# Fitting a nanobody to a mixed polar and hydrophobic surface

A site that mixes hydrophobic side chains with amides and charges poses a chemical problem: a binder must cover the oily parts without stranding polar groups away from both water and hydrogen-bond partners. Here the site is a largely helical patch on a bacterial DUF739 domain-containing protein, and the binder is a nanobody (VHH). All structures and binding effects described here are computed, not measured.

Target sequence: MIDVAKLKGKIAEKGTSQVKLAKILNITPKTFYDKMKKGVFTNIEIEMLVKELDIKNPMEIFFAD

Starting nanobody: QVQLVETGGGLVQPGGSLRLSCTASGYISNELLMNWVRQAPGKGLEWLSGIFVHLGTKAYVDSVKGRFTISRDNAKNTLYLQMNSLQPDDTAVYFCARVNLNPMTGSSPTYWGQGTQVTVSS

Residues are numbered sequentially along each chain, not by an antibody scheme. The nanobody meets the target through its three binding loops, CDR1 to CDR3, and part of its framework. Each variant is made from the running best, initially the starting nanobody, and compared with it.

## CDR1 and the CDR2 turn

Q: What does L32V in CDR1 do to predicted binding?

A: The predicted effect is strongly positive, and this variant becomes the running best. Leucine lies against target N43, I46 and F63, while the shorter valine keeps N43 and F63 and gives up I46. Binder F52 now also reaches target F63, although binder K65 comes near the like-charged target K56. Leucine's shape may hinder the fit of the surrounding residues.

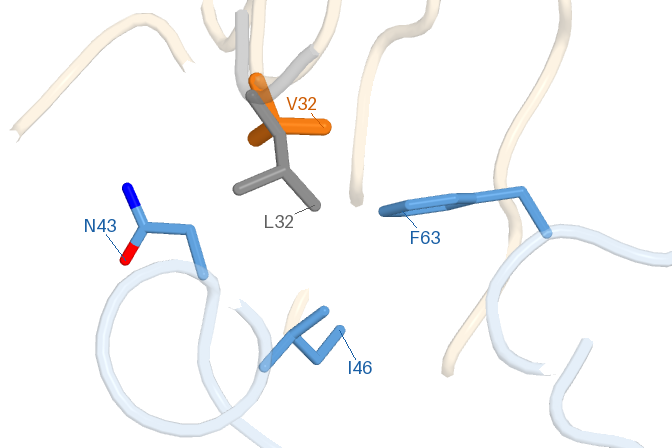
L32V beside target N43, I46 and F63, with the old side chain in gray, the new one in orange and target residues in blue. Here and below, any dashes link polar atoms that lie close in one sampled model; the text counts only contacts that most of the models share.

Q: How does L55R/P109R, spanning CDR2 and CDR3, fare?

A: It is predicted to boost binding, and both replacements are carried forward. Like leucine, R55 rests on target E47 and hydrogen-bonds to it through the backbone. Position 109 has no lasting target contact before or after. Binder F52 leaves target F63, and binder G106 and S108 lose hydrogen bonds to target M1. These contacts do not explain the gain, and neither replacement can be credited alone.

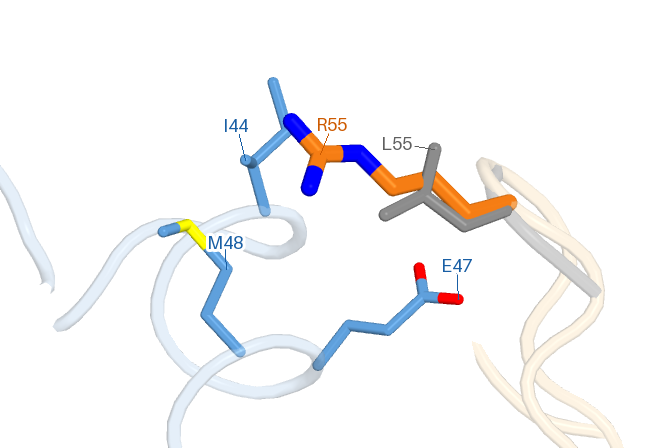
L55R with target I44, E47 and M48.

Q: What follows from R55N/G106T, in the same two loops?

A: Predicted affinity is much lower, so the running best stands. Beforehand, binder R55 engages target E47, and G106 only grazes target M1 and V40. The variant cannot be placed reliably on the target. Asparagine may be too short to pack as arginine does, or CDR3 may need glycine's flexibility.

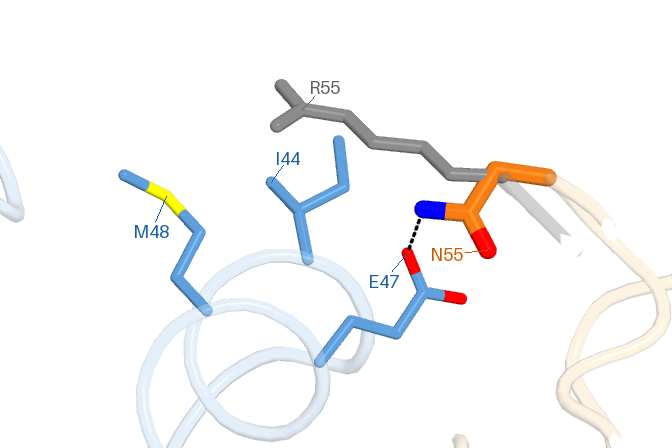
R55N with target I44, E47 and M48.

Q: How does G56Y/T110E compare with the running best?

A: The pair is predicted to be harmful and is dropped. In CDR2, tyrosine preserves glycine's backbone hydrogen bond to target E47. In CDR3, E110 presses against target M59, which threonine only brushes, but brings its negative charge near target D65. Framework W47 also loses its contact with target M59. Repulsion or displaced packing could be responsible, as could strain from replacing glycine.

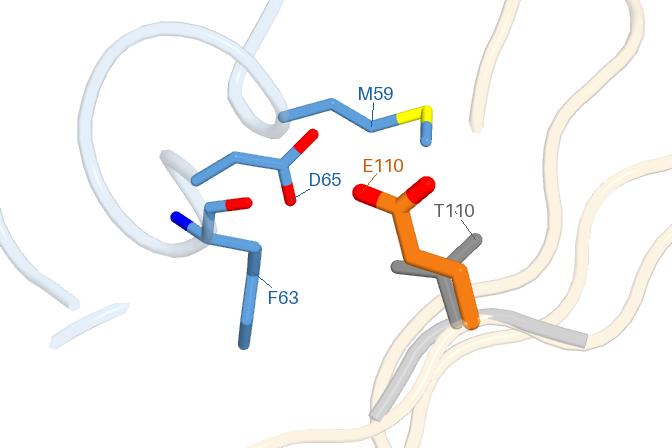
T110E near target M59, F63 and D65.

## The face of the target helix

Q: What is the effect of F52L in CDR2?

A: It is predicted to diminish binding, so phenylalanine stays. The ring spans target I46, E47, V50 and P58, whereas leucine reaches only E47 and V50. New contacts from binder L33 to target M59 and binder A59 to target K56 do not make up the difference. The broad, flat ring seems to suit this mostly hydrophobic patch better.

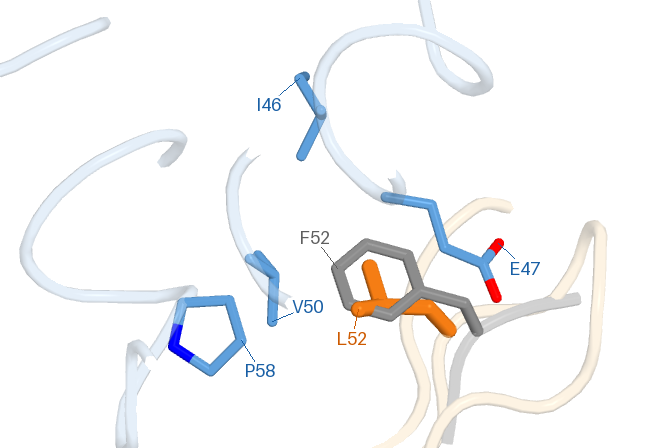
F52L against target I46, E47, V50 and P58.

Q: What happens with V32I/T57S, in CDR1 and CDR2?

A: The predicted effect is negative, and neither replacement is kept. Isoleucine adds target I46 to valine's contacts with N43 and F63. Serine retains threonine's packing on target E47, along with its backbone and side-chain hydrogen bonds. Extra bulk at 32 or the missing methyl group at 57 may matter, but the contacts do not identify the cause.

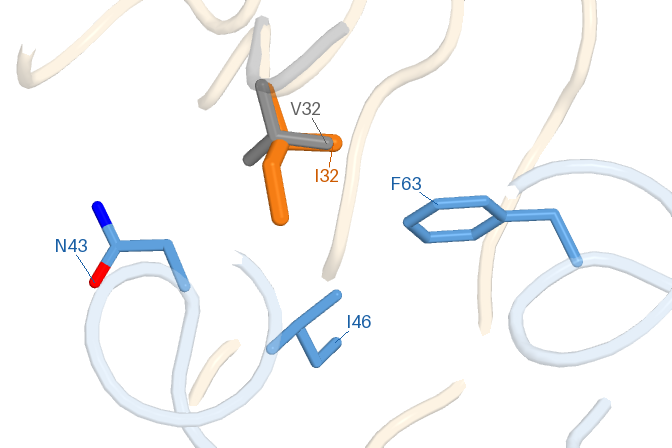
V32I beside target N43, I46 and F63.

## CDR3 and the start of the helix

Q: How does the design respond to H54D/L101N, in CDR2 and CDR3?

A: Predicted affinity is higher, making this the new running best. Where L101 simply leans on target F63, asparagine keeps that contact and hydrogen-bonds to target N43 and the backbone of F41. Nearby, the backbone of binder N30 bonds to target N43, binder P103 meets target T42, and binder R55 reaches target I44.

D54 touches target I44 as histidine does, but puts an acid near target E47. The new hydrogen bonds at 101 are therefore the likelier source of the gain, though this variant does not isolate them.

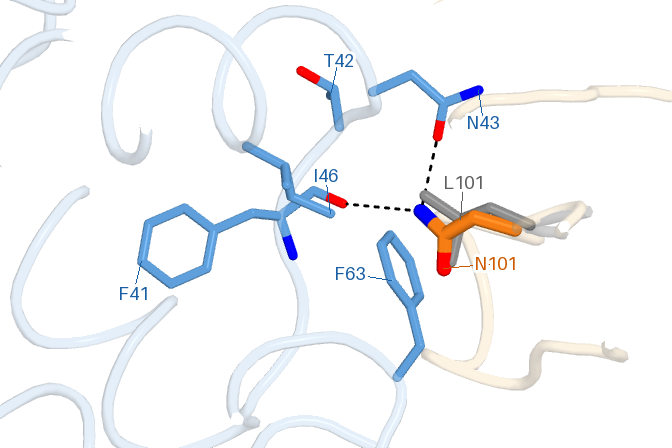
L101N among target F41, T42, N43, I46 and F63.

Q: What does exchanging an amide for an acid, N101D, do?

A: It is predicted to diminish binding sharply, and N101 remains. Aspartate loses the hydrogen bonds to target F41 and N43 and the packing on F63, leaving only a glancing contact with N43. The contacts of binder N30 and P103 vanish too, although binder W112 gains target M59. Aspartate matches asparagine in size, so its charge and its lack of a side-chain hydrogen-bond donor probably explain the loss.

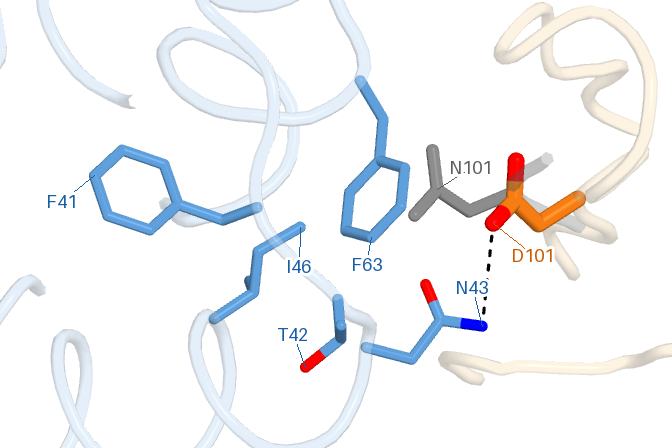
N101D among target F41, T42, N43, I46 and F63.

Q: And N101H, at the same position?

A: This replacement is predicted to be harmless but no better, so the running best is unchanged. Histidine hydrogen-bonds to target N43 and lies against I46 and F63. The bond to target F41 is gone, as is the one from binder N30 to target N43. A polar ring that can donate a hydrogen bond may offset these losses with added packing.

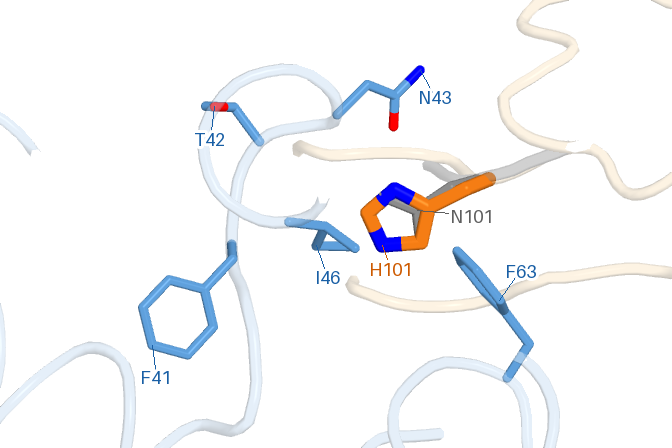
N101H among target F41, T42, N43, I46 and F63.

## Across the three loops

Q: What comes of introducing two tyrosines, F52Y/S108Y?

A: The predicted effect is strongly negative, and the variant is set aside. In the running best, F52 covers target I46, E47, V50 and P58, while S108 in CDR3 skims target M1 and F63. No dependable bound arrangement emerges for the variant. A buried hydroxyl at 52 or crowding at 108 is plausible, but neither is established.

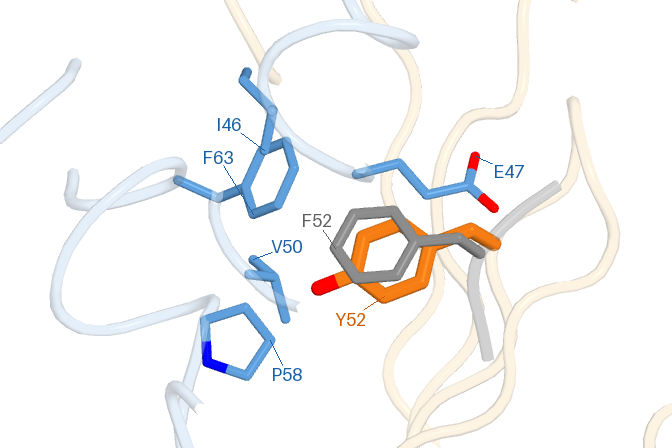
F52Y with target I46, E47, V50, P58 and F63.

Q: Where does L33N/T57K, in CDR1 and CDR2, rank?

A: Its predicted affinity is far lower, so it is not retained. L33 normally sits on target P58 and F63, and T57 hydrogen-bonds to target E47 while touching K51. The variant's placement is too uncertain to assign contacts. Asparagine is probably a poor partner for those nonpolar rings, and lysine, though opposite in charge to target E47, removes threonine's hydroxyl and may repel target K51.

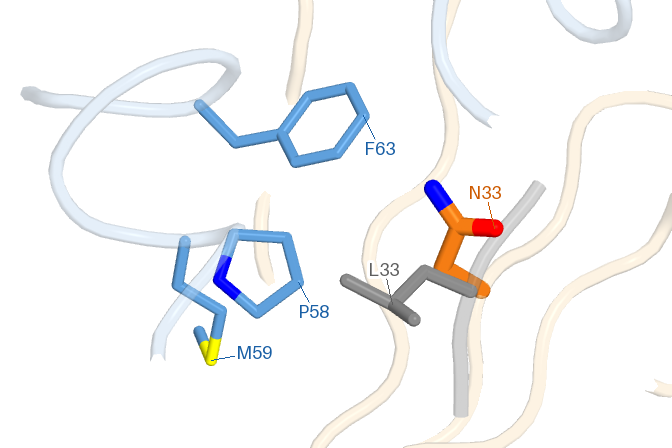
L33N, laid onto the earlier design's pose, with target P58, M59 and F63.

Q: What is predicted for F52M/D54T, both in CDR2?

A: The pair is predicted to be very harmful and is discarded. Methionine touches the same target residues as phenylalanine, and T54 keeps target I44 while trading a like-charge approach to E47 for a backbone hydrogen bond. Elsewhere, binder A59 and N101 gain contacts, but binder N30 loses its bond to target N43, and framework W47 comes off target P58 and M59. The local contacts do not explain the drop, which may reflect a shift in how the nanobody sits.

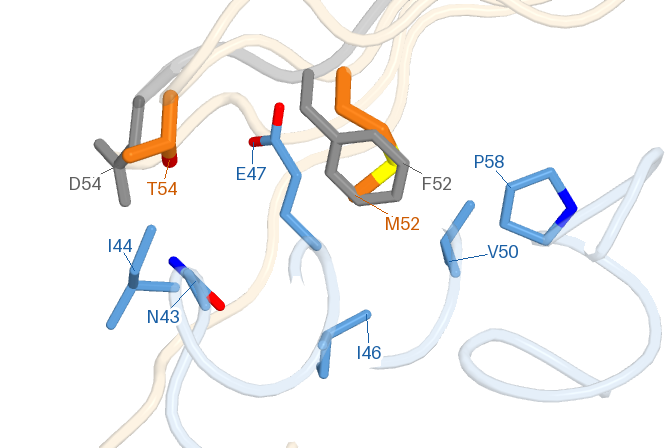
F52M/D54T with target N43, I44, I46, E47, V50 and P58.

Q: How does R55M, which removes a charge from CDR2, fare?

A: Predicted affinity is about the same, and R55 stays. Methionine keeps the backbone hydrogen bond to target E47 and the packing on E47 and M48, losing only I44. This suggests that arginine serves mainly through its backbone and long side chain, with little need for its charge.

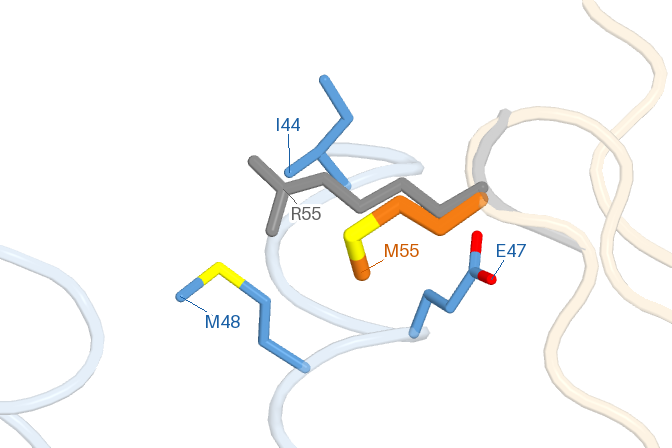
R55M with target I44, E47 and M48.

Q: What do two tryptophans in CDR3, N101W/S108W, bring?

A: They are predicted to diminish binding greatly, and neither is adopted. W108 settles on target N43 and F63, where serine makes only faint contact with M1 and F63. W101, however, has no stable target contact, forfeiting asparagine's hydrogen bonds and packing. Binder N30, R55 and P103 also lose target N43, I44 and T42, respectively. The added aromatic surface apparently cannot replace this network.

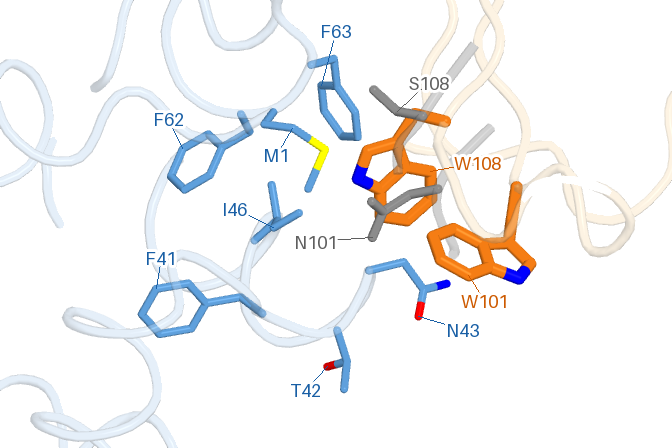
N101W/S108W with target residues including M1, F41, T42, N43 and F63.

## The CDR1 and CDR2 side chains

Q: What is the result of V32T/L33M in CDR1?

A: Predicted affinity is much lower, leaving the running best in place. T32 still touches target N43 and F63, and M33 still touches target P58 and F63, so the contacts offer no explanation. Methionine's different shape and greater flexibility could be costly, but its effect cannot be separated from threonine's.

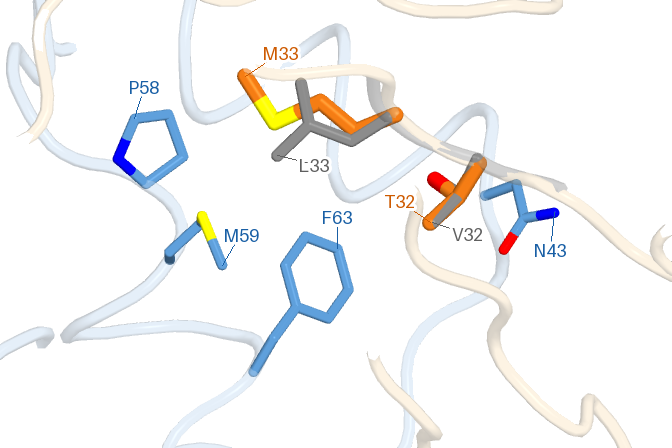
V32T/L33M with target N43, P58, M59 and F63.

Q: What about V32S alone?

A: The predicted effect is neutral, and valine is retained. Serine keeps the contacts with target N43 and F63 and adds a hydrogen bond to N43. The backbone of binder E31 also bonds to target N43, and binder S108 bonds to the backbone of target M1. Position 32 thus appears to accept a small polar residue, so polarity there is unlikely to explain the V32T/L33M result by itself.

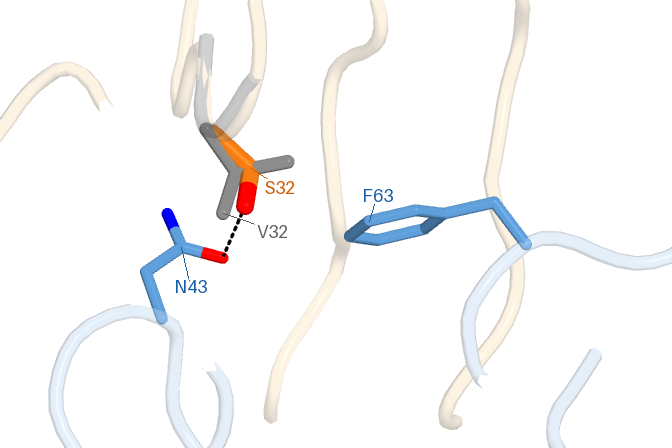
V32S beside target N43 and F63.

Q: How does lengthening a CDR2 acid, D54E, affect the design?

A: Predicted affinity is essentially unchanged, so D54 stays. Glutamate maintains contact with target I44 without the close like-charge approach to E47, and binder W112 picks up target M59. Since relieving that approach brings no clear benefit, it probably costs little.

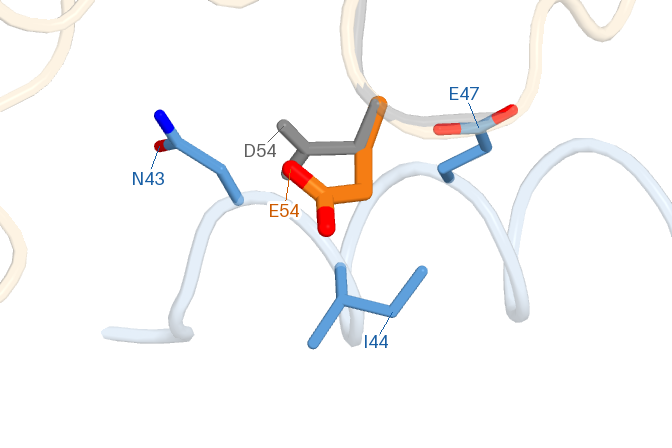
D54E near target N43, I44 and E47.

Q: What does E31H/F52N, across CDR1 and CDR2, do?

A: It is predicted to be severely harmful and is not carried forward. Binder E31 is at the fringe of target N43, whereas F52 covers target I46, E47, V50 and P58. The variant yields no trustworthy model of the complex. Losing the ring is the likelier cause, given F52L, though H31 may contribute.

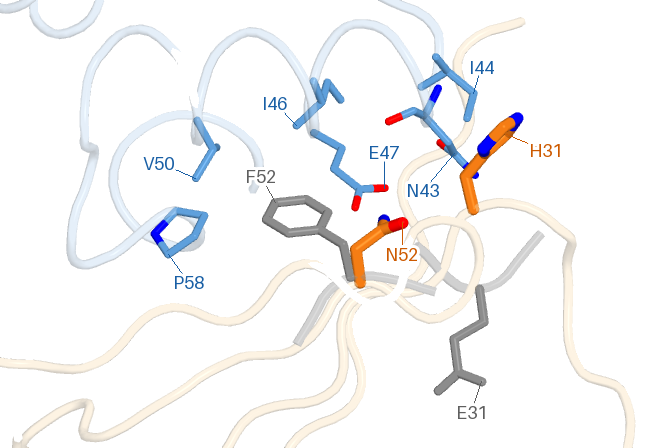
E31H/F52N, laid onto the earlier design's pose, with target N43, I44, I46, E47, V50 and P58.

Q: How does V32I/D54L compare with the running best?

A: The pair is predicted to be harmless, with no gain to justify keeping it. I32 again adds target I46, and L54 lies against target N43 and I44 with no charge to oppose E47. The hydrogen bonds from binder N30 to target N43 and from binder N101 to target F41 are lost. Added packing and lost polar contacts may roughly cancel.

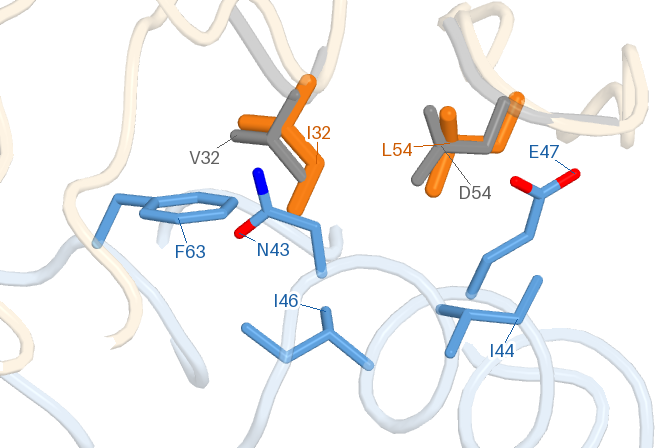
V32I/D54L with target N43, I44, I46, E47 and F63.

## The whole interface

The overall best design carries L32V/H54D/L55R/L101N/P109R, and its predicted affinity is far higher than that of the starting nanobody. Its interface is modelled with confidence, though whether it really binds is unknown.

Best design: QVQLVETGGGLVQPGGSLRLSCTASGYISNEVLMNWVRQAPGKGLEWLSGIFVDRGTKAYVDSVKGRFTISRDNAKNTLYLQMNSLQPDDTAVYFCARVNNNPMTGSSRTYWGQGTQVTVSS

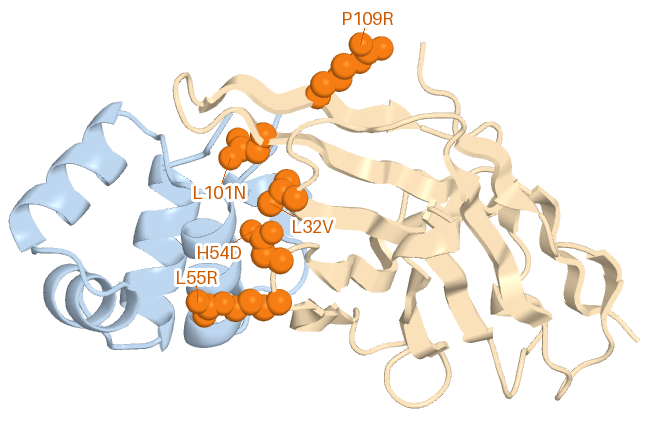
The whole final complex, with the target in pale blue, the binder in pale orange and the side chains that differ from the start as orange spheres.

The predictions favor a binder that covers the target's hydrophobic patch with closely fitting side chains. Binder F52 spans target I46, V50 and P58, binder L33 and V99 meet target F63, and framework W47 lies over target P58 and M59. Phenylalanine is preferred at 52, where every variant with another residue ranks lower, although only leucine is tested alone. Leucine is the safest choice at 33, on evidence from paired replacements. At 32, small valine or serine is favored over leucine, while isoleucine gives mixed results in pairs.

Around that patch, the predictions favor well-placed hydrogen bonds. Position 101 suits a polar donor, asparagine or histidine, beside target N43. The backbone of binder residues 55 to 57 and the T57 hydroxyl hold target E47, while framework D62 forms a salt bridge with target K56. There is more freedom at 55, where arginine and methionine serve alike, and at 54, which accepts either acid.

The predictions argue against aspartate at 101, leucine at 32 and loss of the ring at 52. Paired replacements also advise caution with large aromatics at 56, 101 or 108, an acid at 110 near target D65, and asparagine in place of the packing side chains at 33 or 55.